The target is a PqqD family protein from Polynucleobacter.

Target sequence: MSNYYEINSPHVISESLGGETVIINLQTGTYHNLNGNSSRVWQALTRPVDLDTLVDAVRCAPPVQERPDLQRALAFFLESLLAQELVRIAIKPEQVESLDVIDLSSLELICESYTDMQDLLGLDPIHEVDPQAGWPNKIQTPPA

Starting minibinder sequence: SSAEEERRRALKRFVRRMIRKVYRAVMEGQRDRERMERRLREVRREIEEFARGDPELEEQIFRLFELLAEELAELLAQQ

Backbone model:
């Protein structure tokens, strides 16, 4: 009954920058930044993973973290990524593989999100680009 | 440290500003390829200046923008 999550490629691109992760969601026109701890969890989502596998892989620095606290933090983070379409629900893989250890300095899992690119992607209904034609060959309404 | 926080904030602001410039350049490039190429060269120079002295950061930023340009081009070709 558990969901499997994976990065929403190719609509989502990301890169490590200075120990954090920059994410661009080309489908929603949003930009995101993951702190160092979130970046380490994000790297595990390059293939389908469920919550229990993530919880099993995480090692957190003191003070002692109880399993329900780890599970709650990771679940909240995953649901946030899903709500922003940064990850998607994946098909359960035929063989579930264990993850390498994910070392976290704390359970502070932060994703900062910005929407200031949406006007550039033409997500305004008046200026939506025709998917079939491409811009230069069939643009009926130039940007305002 | 406070200085480290300021550098992180500056990096975030810079990257976001460059992302917008690349988007605009690619969208304008549908009508004017030479203008797009000129604007992308300007973005490349800004990245080199910002990351001066930090070649690992420079490479990371360039990888992001190469991915961005590739995916934008594919998205537009499908439309």
């Amino acid at each position: 009954m558990s969901n499997y999550y994976e990065i929403n490629s190719p609509h989502v691109i990301s890169e490590s920058l200075g120990g954090e992760t920059v994410i661009i969601n080309l489908q929603t026109g949003t930009y995101h930044n993951l702190n160092g701890n979130s970046s380490r969890v994000w790297q595990a989502l390059t293939r389908p993973v469920d919550l229990d596998t993530l919880v099993d892989a995480v090692r957190c620095a003191p003070p002692v973290q109880e399993r329900p606290d780890l599970q709650r933090a990771l679940a909240f983070f995953l649901e946030s990524l899903l709500a922003q379409e940064l990850v998607r629900i994946a098909i359960k893989p035929e063989q579930v593989e264990s993850l390498d250890v994910i070392d976290l300095s704390s359970l502070e899992l932060i994703c900062e999100s910005y929407t200031d690119m949406q006007d550039l992607l033409g997500l305004d209904p008046i200026h939506e680009v025709d998917p079939q034609a491409g811009w230069p060959n069939k643009i009926q309404t130039p940007p305002a | 440290s406070s200085a480290e926080e300021e550098r992180r904030r500056a990096l975030k602001r810079f990257v976001r500003r460059m992302i917008r410039k690349v988007y605009r350049a690619v969208m304008e490039g549908q009508r004017d390829r030479e203008r797009m190429e000129r604007r992308l060269r300007e973005v490349r120079r800004e990245i080199e200046e910002f990351a001066r002295g930090d070649p690992e950061l420079e490479e990371q930023i360039f990888r992001l923008f190469e991915l961005l340009a590739e995916e934008l081009a594919e998205l537009l070709a499908q439309q």

All structures and rankings here are computed predictions, and none comes from a laboratory measurement.

The first candidate, L67I+E71F in binder helix 3, ranks worse than the starting design, which remains the running best. Isoleucine preserves the contact with target I13, but phenylalanine lies against only target L26, whereas the glutamate reaches both. The binder moves, and its R20 loses a hydrogen bond to the backbone of target D116. Either swap could be responsible.

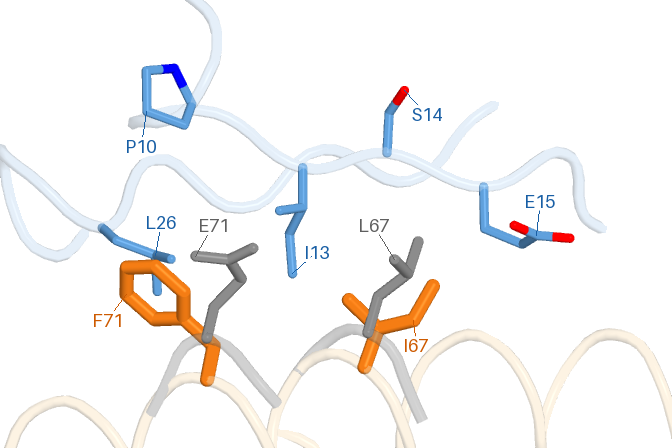
Binder swaps L67I+E71F near target I13, E15 and L26, with old side chains in gray, new ones in orange and target residues in blue. In every panel, a dashed line is a polar contact in that particular model; some don't hold up in repeat predictions, and the text doesn't count them.

I61R+E71K also ranks worse and is set aside. Binder I61 only grazes target L17, and arginine finds no lasting partner in its place. Lysine keeps the contacts of binder E71 with target I13 and L26, although the pose changes. Added positive charge may suit these nonpolar surroundings poorly, but the contacts do not settle the cause.

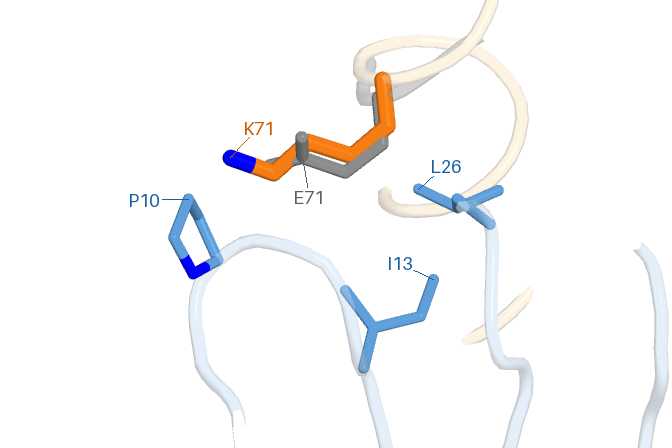
Binder swap E71K beside target P10, I13 and L26.

With R16E+Q79E the ranking is essentially unchanged, and the starting design stays. Binder R16 rests against target Y31 and Y114 and forms a salt bridge with D116. Glutamate retains the Y31 contact but puts a like charge near D116, while binder residue 79 only brushes the target in either form. Tolerance of this charge reversal suggests that the salt bridge is dispensable here.

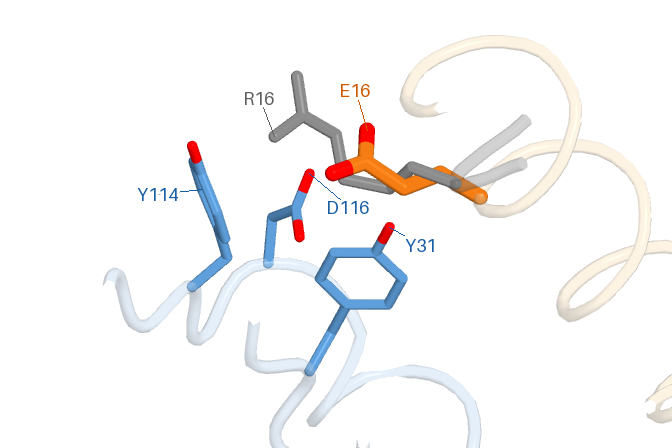
Binder swap R16E with target Y31, Y114 and D116.

K12R+I19V, both in helix 1, ranks better and becomes the running best. Binder residue 12 stays against target N33 but changes its salt bridge partner from E112 to E20. The smaller valine keeps target I24 and Y31 while releasing M117, and in the adjusted pose binder R20 leans on target D116. Arginine's reach and broad charged group may favor the new pairing, although the effects of the two swaps cannot be separated.

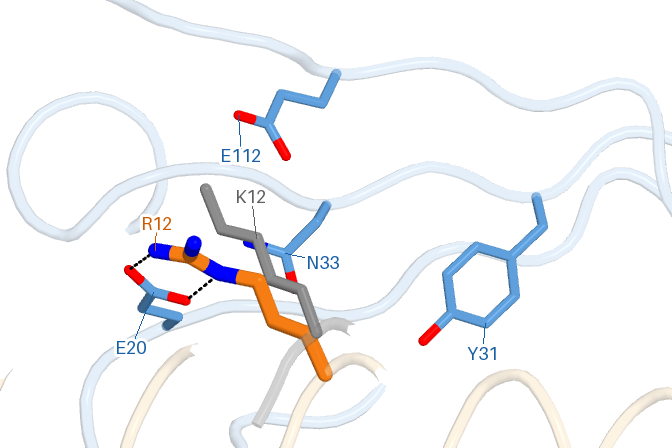
Binder swap K12R among target E20, Y31, N33 and E112.

R35D ranks about level with the running best and is not adopted. This position lies in binder helix 2, where neither arginine nor aspartate holds a contact with the target. A charge reversal away from the interface would be expected to matter little.

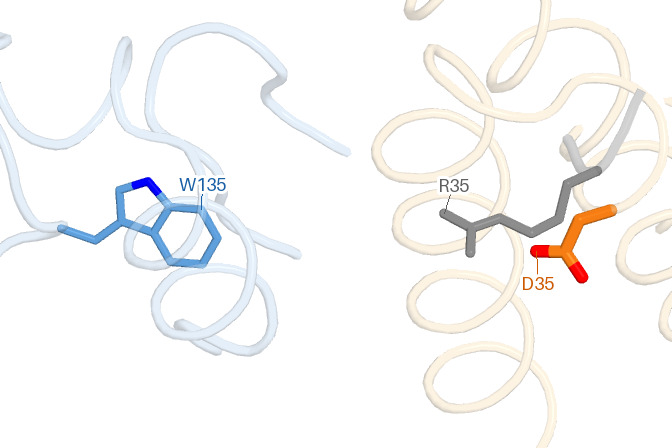
Binder swap R35D, shown with target W135.

V15I+E28S likewise makes no appreciable difference and is not kept. Isoleucine touches target L17 and Y31 just as valine does, and binder residue 28 remains outside the interface. As the pose changes, binder R8 gains a salt bridge to target E20 and binder L67 settles against target I13, while binder V19 and R20 lose their packing against target Y31 and D116, respectively. These gains and losses may cancel.

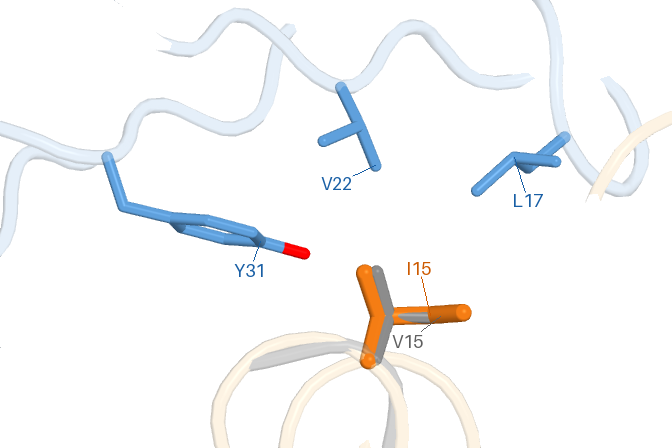
Binder swap V15I near target L17, V22 and Y31, with the old binder superposed on the new pose.

The single swap L67H ranks about the same, so leucine stays. In the running best, binder L67 only skims target I13, S14 and E15, whereas histidine sits against I13 in a shifted pose. The position appears to accept a more polar ring without benefiting from the closer contact.

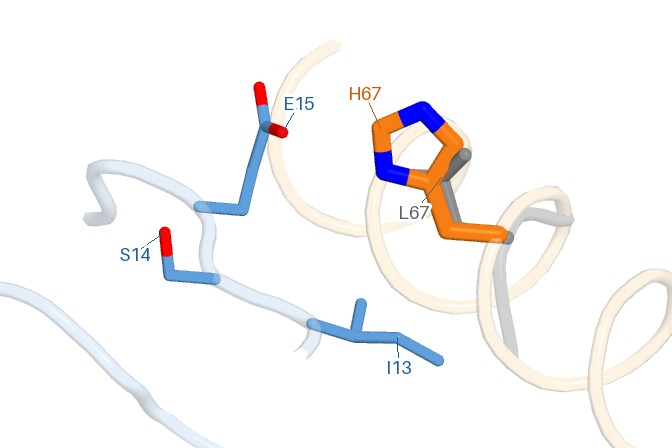
Binder swap L67H near target I13, S14 and E15, with the old binder superposed on the new pose.

R31W+L57E ranks far worse and is discarded. Beforehand, binder R31 in helix 1 has no stable target partner, and binder L57 in helix 3 scarcely reaches target G18. The candidate cannot be placed reliably on the target, so contacts do not explain the drop. Replacing a leucine with a charged residue might disturb the binder's own packing, but the bulky tryptophan could also be at fault.

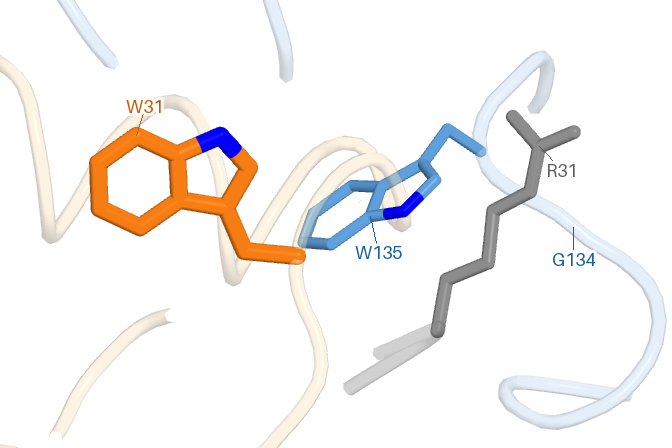
Binder swap R31W with target G134 and W135, the candidate being overlaid on the earlier design's pose.

The candidate R16L+L75I ranks worse, leaving the running best in place. Leucine at binder position 16 contacts target Y31, D116 and M117 but cannot form the salt bridge, and isoleucine at 75 loses a faint contact with target L26. Binder R12 moves from target E20 and N33 to Y31 and Y114, binder R8 takes up the E20 pairing, and binder V15 leaves target L17. Since R16E is tolerated in the starting design, this rearrangement or L75I is a likelier cause than the missing D116 bridge alone.

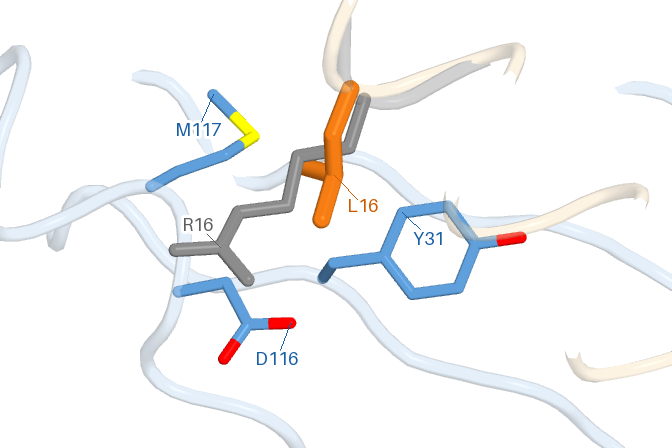
Binder swap R16L near target Y31, D116 and M117, with the old binder superposed on the new pose.

Q30R leaves the ranking much as it is and is not carried forward. Binder Q30, late in helix 1, has only a glancing contact with target Q132. In a shifted pose, arginine lies along target D124, P125 and I126 and hydrogen bonds to the P125 backbone. These additions bring no evident gain, perhaps because this stretch of the target is flexible.

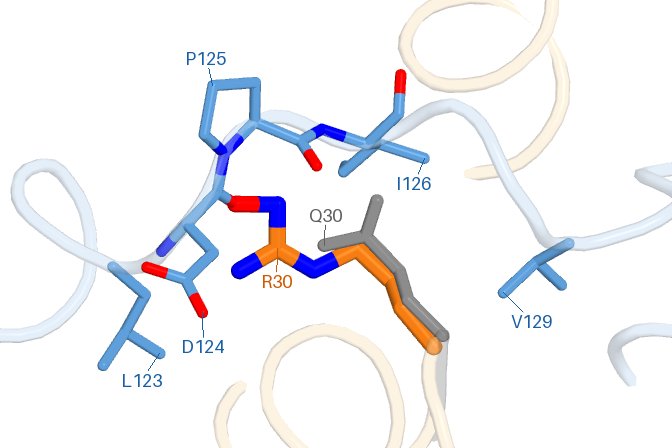
Binder swap Q30R near target D124, P125 and I126, with the old binder superposed on the new pose.

V15A ranks better and joins K12R+I19V in the running best. Valine at this helix 1 position presses against target L17 and Y31, whereas alanine only just reaches L17, V22 and Y31. The swap is made alone, so the gain belongs to it despite the reduced contact. The pose also changes, suggesting that a smaller side chain lets the helix seat more comfortably on the target's strands. Alanine's greater preference for helices may contribute as well.

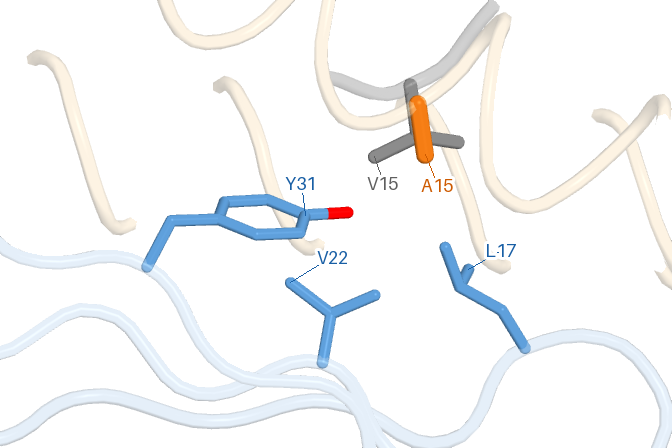
Binder swap V15A facing target L17, V22 and Y31.

Q60F+L64S, in helix 3, ranks far worse and is dropped. In the running best, binder Q60 touches target L17 and hydrogen bonds to the G18 backbone, while binder L64 covers target E15 and V22. No dependable pose emerges for the candidate. A phenylalanine side chain cannot supply that hydrogen bond, and serine removes most of leucine's nonpolar surface, so either swap could undermine this part of the interface.

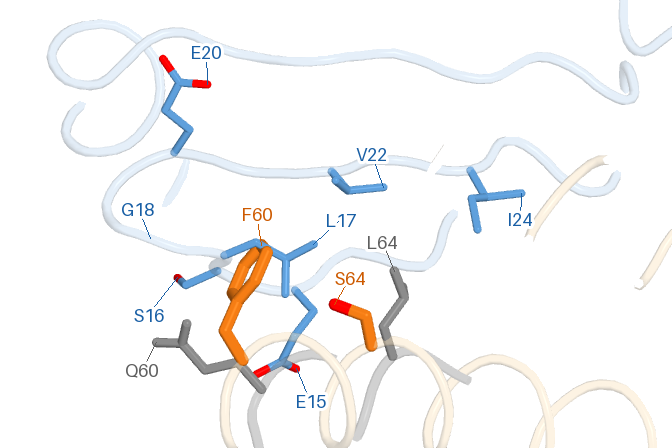
Binder swaps Q60F+L64S near target E15, L17, G18 and V22, with the candidate overlaid on the earlier design's pose.

L68Y+E71D also ranks far worse, and neither swap is retained. Binder L68 normally nestles against target I13 and I24, and binder E71 against target I13 and L26, but the candidate's placement is too uncertain to assign new contacts. Tyrosine may be too large and polar for this aliphatic patch, and aspartate brings its charge closer to the backbone with less carbon chain available for packing.

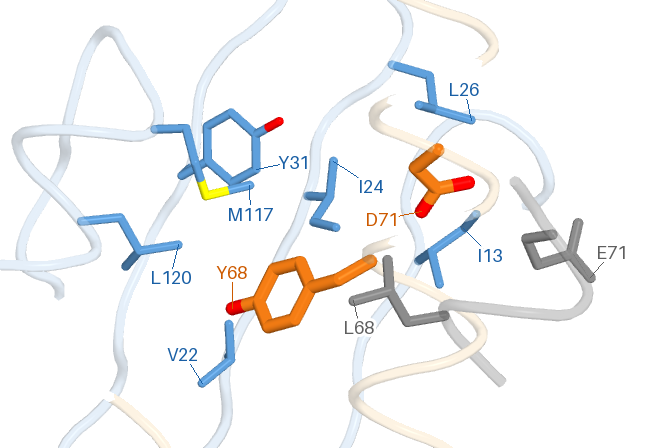
Binder swaps L68Y+E71D with target I13, I24 and L26.

For A15I+M27R the ranking is worse, and the running best stands. Isoleucine makes fuller contact with target L17, V22 and Y31, and arginine reaches target D124 where methionine has no regular partner. Binder R8 gains a salt bridge with target E20, but binder R16 loses a backbone hydrogen bond to target Y31. Renewed bulk at binder position 15 is a plausible cause, consistent with alanine outranking valine and isoleucine roughly matching valine, although M27R may share the cost.

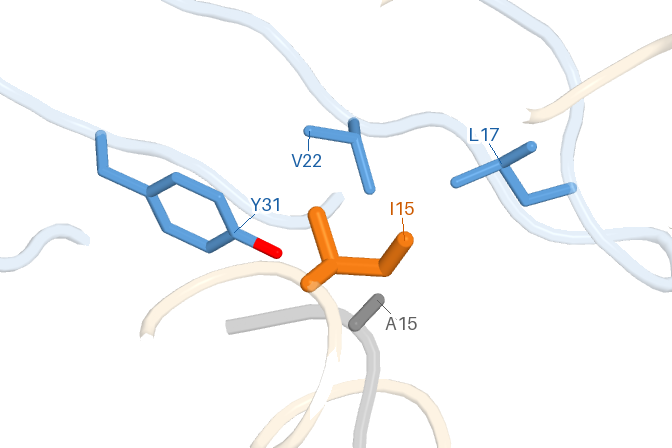
Binder swap A15I facing target L17, V22 and Y31.

R12E alone ranks far worse, so arginine is kept. Binder R12 forms a salt bridge with target E20 and lies against N33, whereas the glutamate version has no trustworthy predicted placement. With target E20 and E112 both nearby, repulsion is the likely explanation. Lysine and arginine each find an acidic partner from this position, which glutamate cannot do.

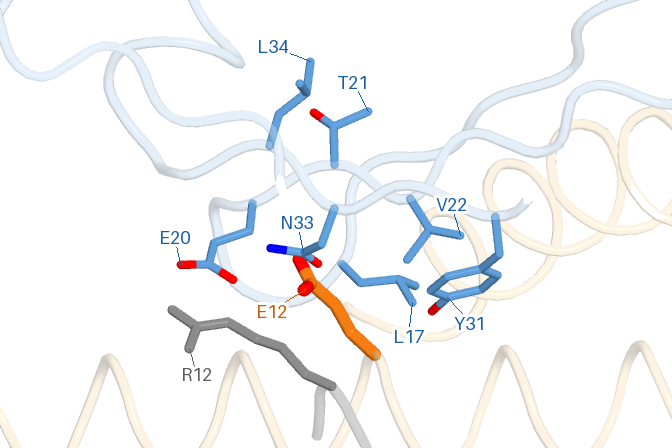
Binder swap R12E near target E20, Y31 and N33, with the candidate overlaid on the earlier design's pose.

M27L+I61L ranks better and becomes the running best. Whereas binder M27 makes no sustained contact, leucine meets target L120 and L123, extending the nonpolar face of helix 1. Binder residue 61 lies against target L17 both before and after the swap. The new hydrophobic contacts make M27L an attractive explanation, but a better fit from I61L cannot be excluded.

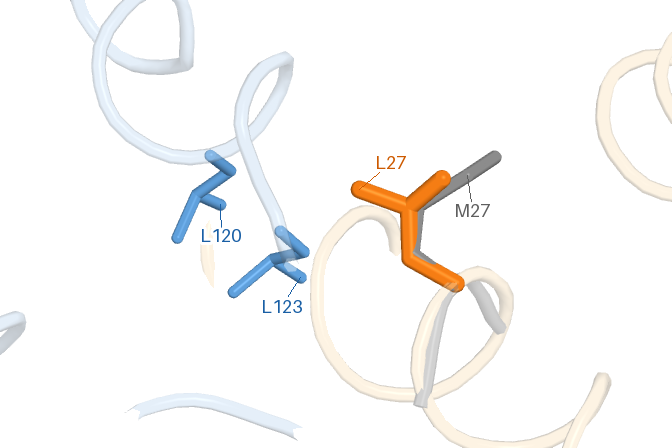
Binder swap M27L beside target L120 and L123, with the old binder superposed on the new pose.

The best design overall therefore carries K12R+V15A+I19V+M27L+I61L. It ranks far better than the starting design, and its interface is predicted with confidence.

Final sequence: SSAEEERRRALRRFARRMVRKVYRAVLEGQRDRERMERRLREVRREIEEFARGDPELEEQLFRLFELLAEELAELLAQQ

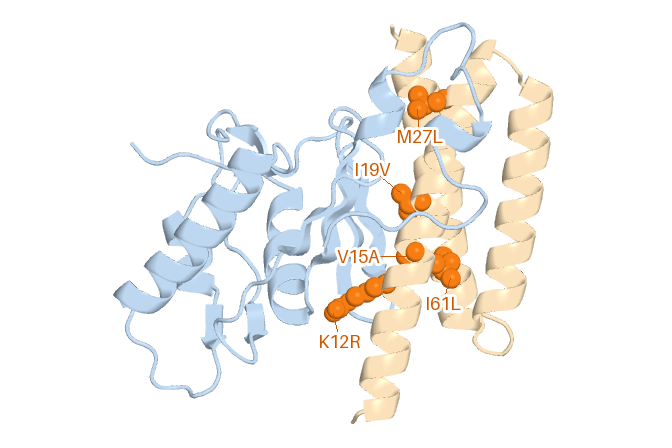
The whole final complex, with the target in pale blue, the binder in pale orange and the side chains of K12R+V15A+I19V+M27L+I61L as orange spheres.

The predictions favor a binder whose helices 1 and 3 cover the target's strand residues I13, L17, V22, I24 and Y31, with helix 1 continuing across target M117, L120, L121 and L123. The clearest preferences, each isolated by a single swap, are arginine over glutamate at binder position 12, facing target E20, and alanine over valine at binder position 15. Aliphatic side chains at binder positions 19, 27 and 61 also appear favorable, though that evidence comes from paired swaps. Binder R16 and R20 pair with target D116 and D119, and binder Y23 hydrogen bonds to the backbone of target L26. Of these three, only R16 is varied, and its charge seems less important than that of R12.

On helix 3, the predictions favor keeping binder Q60 for its hydrogen bond to target G18, leucines at 64 and 68 for the nonpolar strand surface, and glutamate at 71. Every candidate that alters these residues ranks worse or far worse, although none changes one in isolation. The features to avoid are negative charge at binder position 12, bulk at 15, the R31W+L57E combination and, more tentatively, polar replacements for the contacting leucines at 64 and 68. Extra contacts at the margins, such as those from binder R30 or H67, do not by themselves improve predicted binding.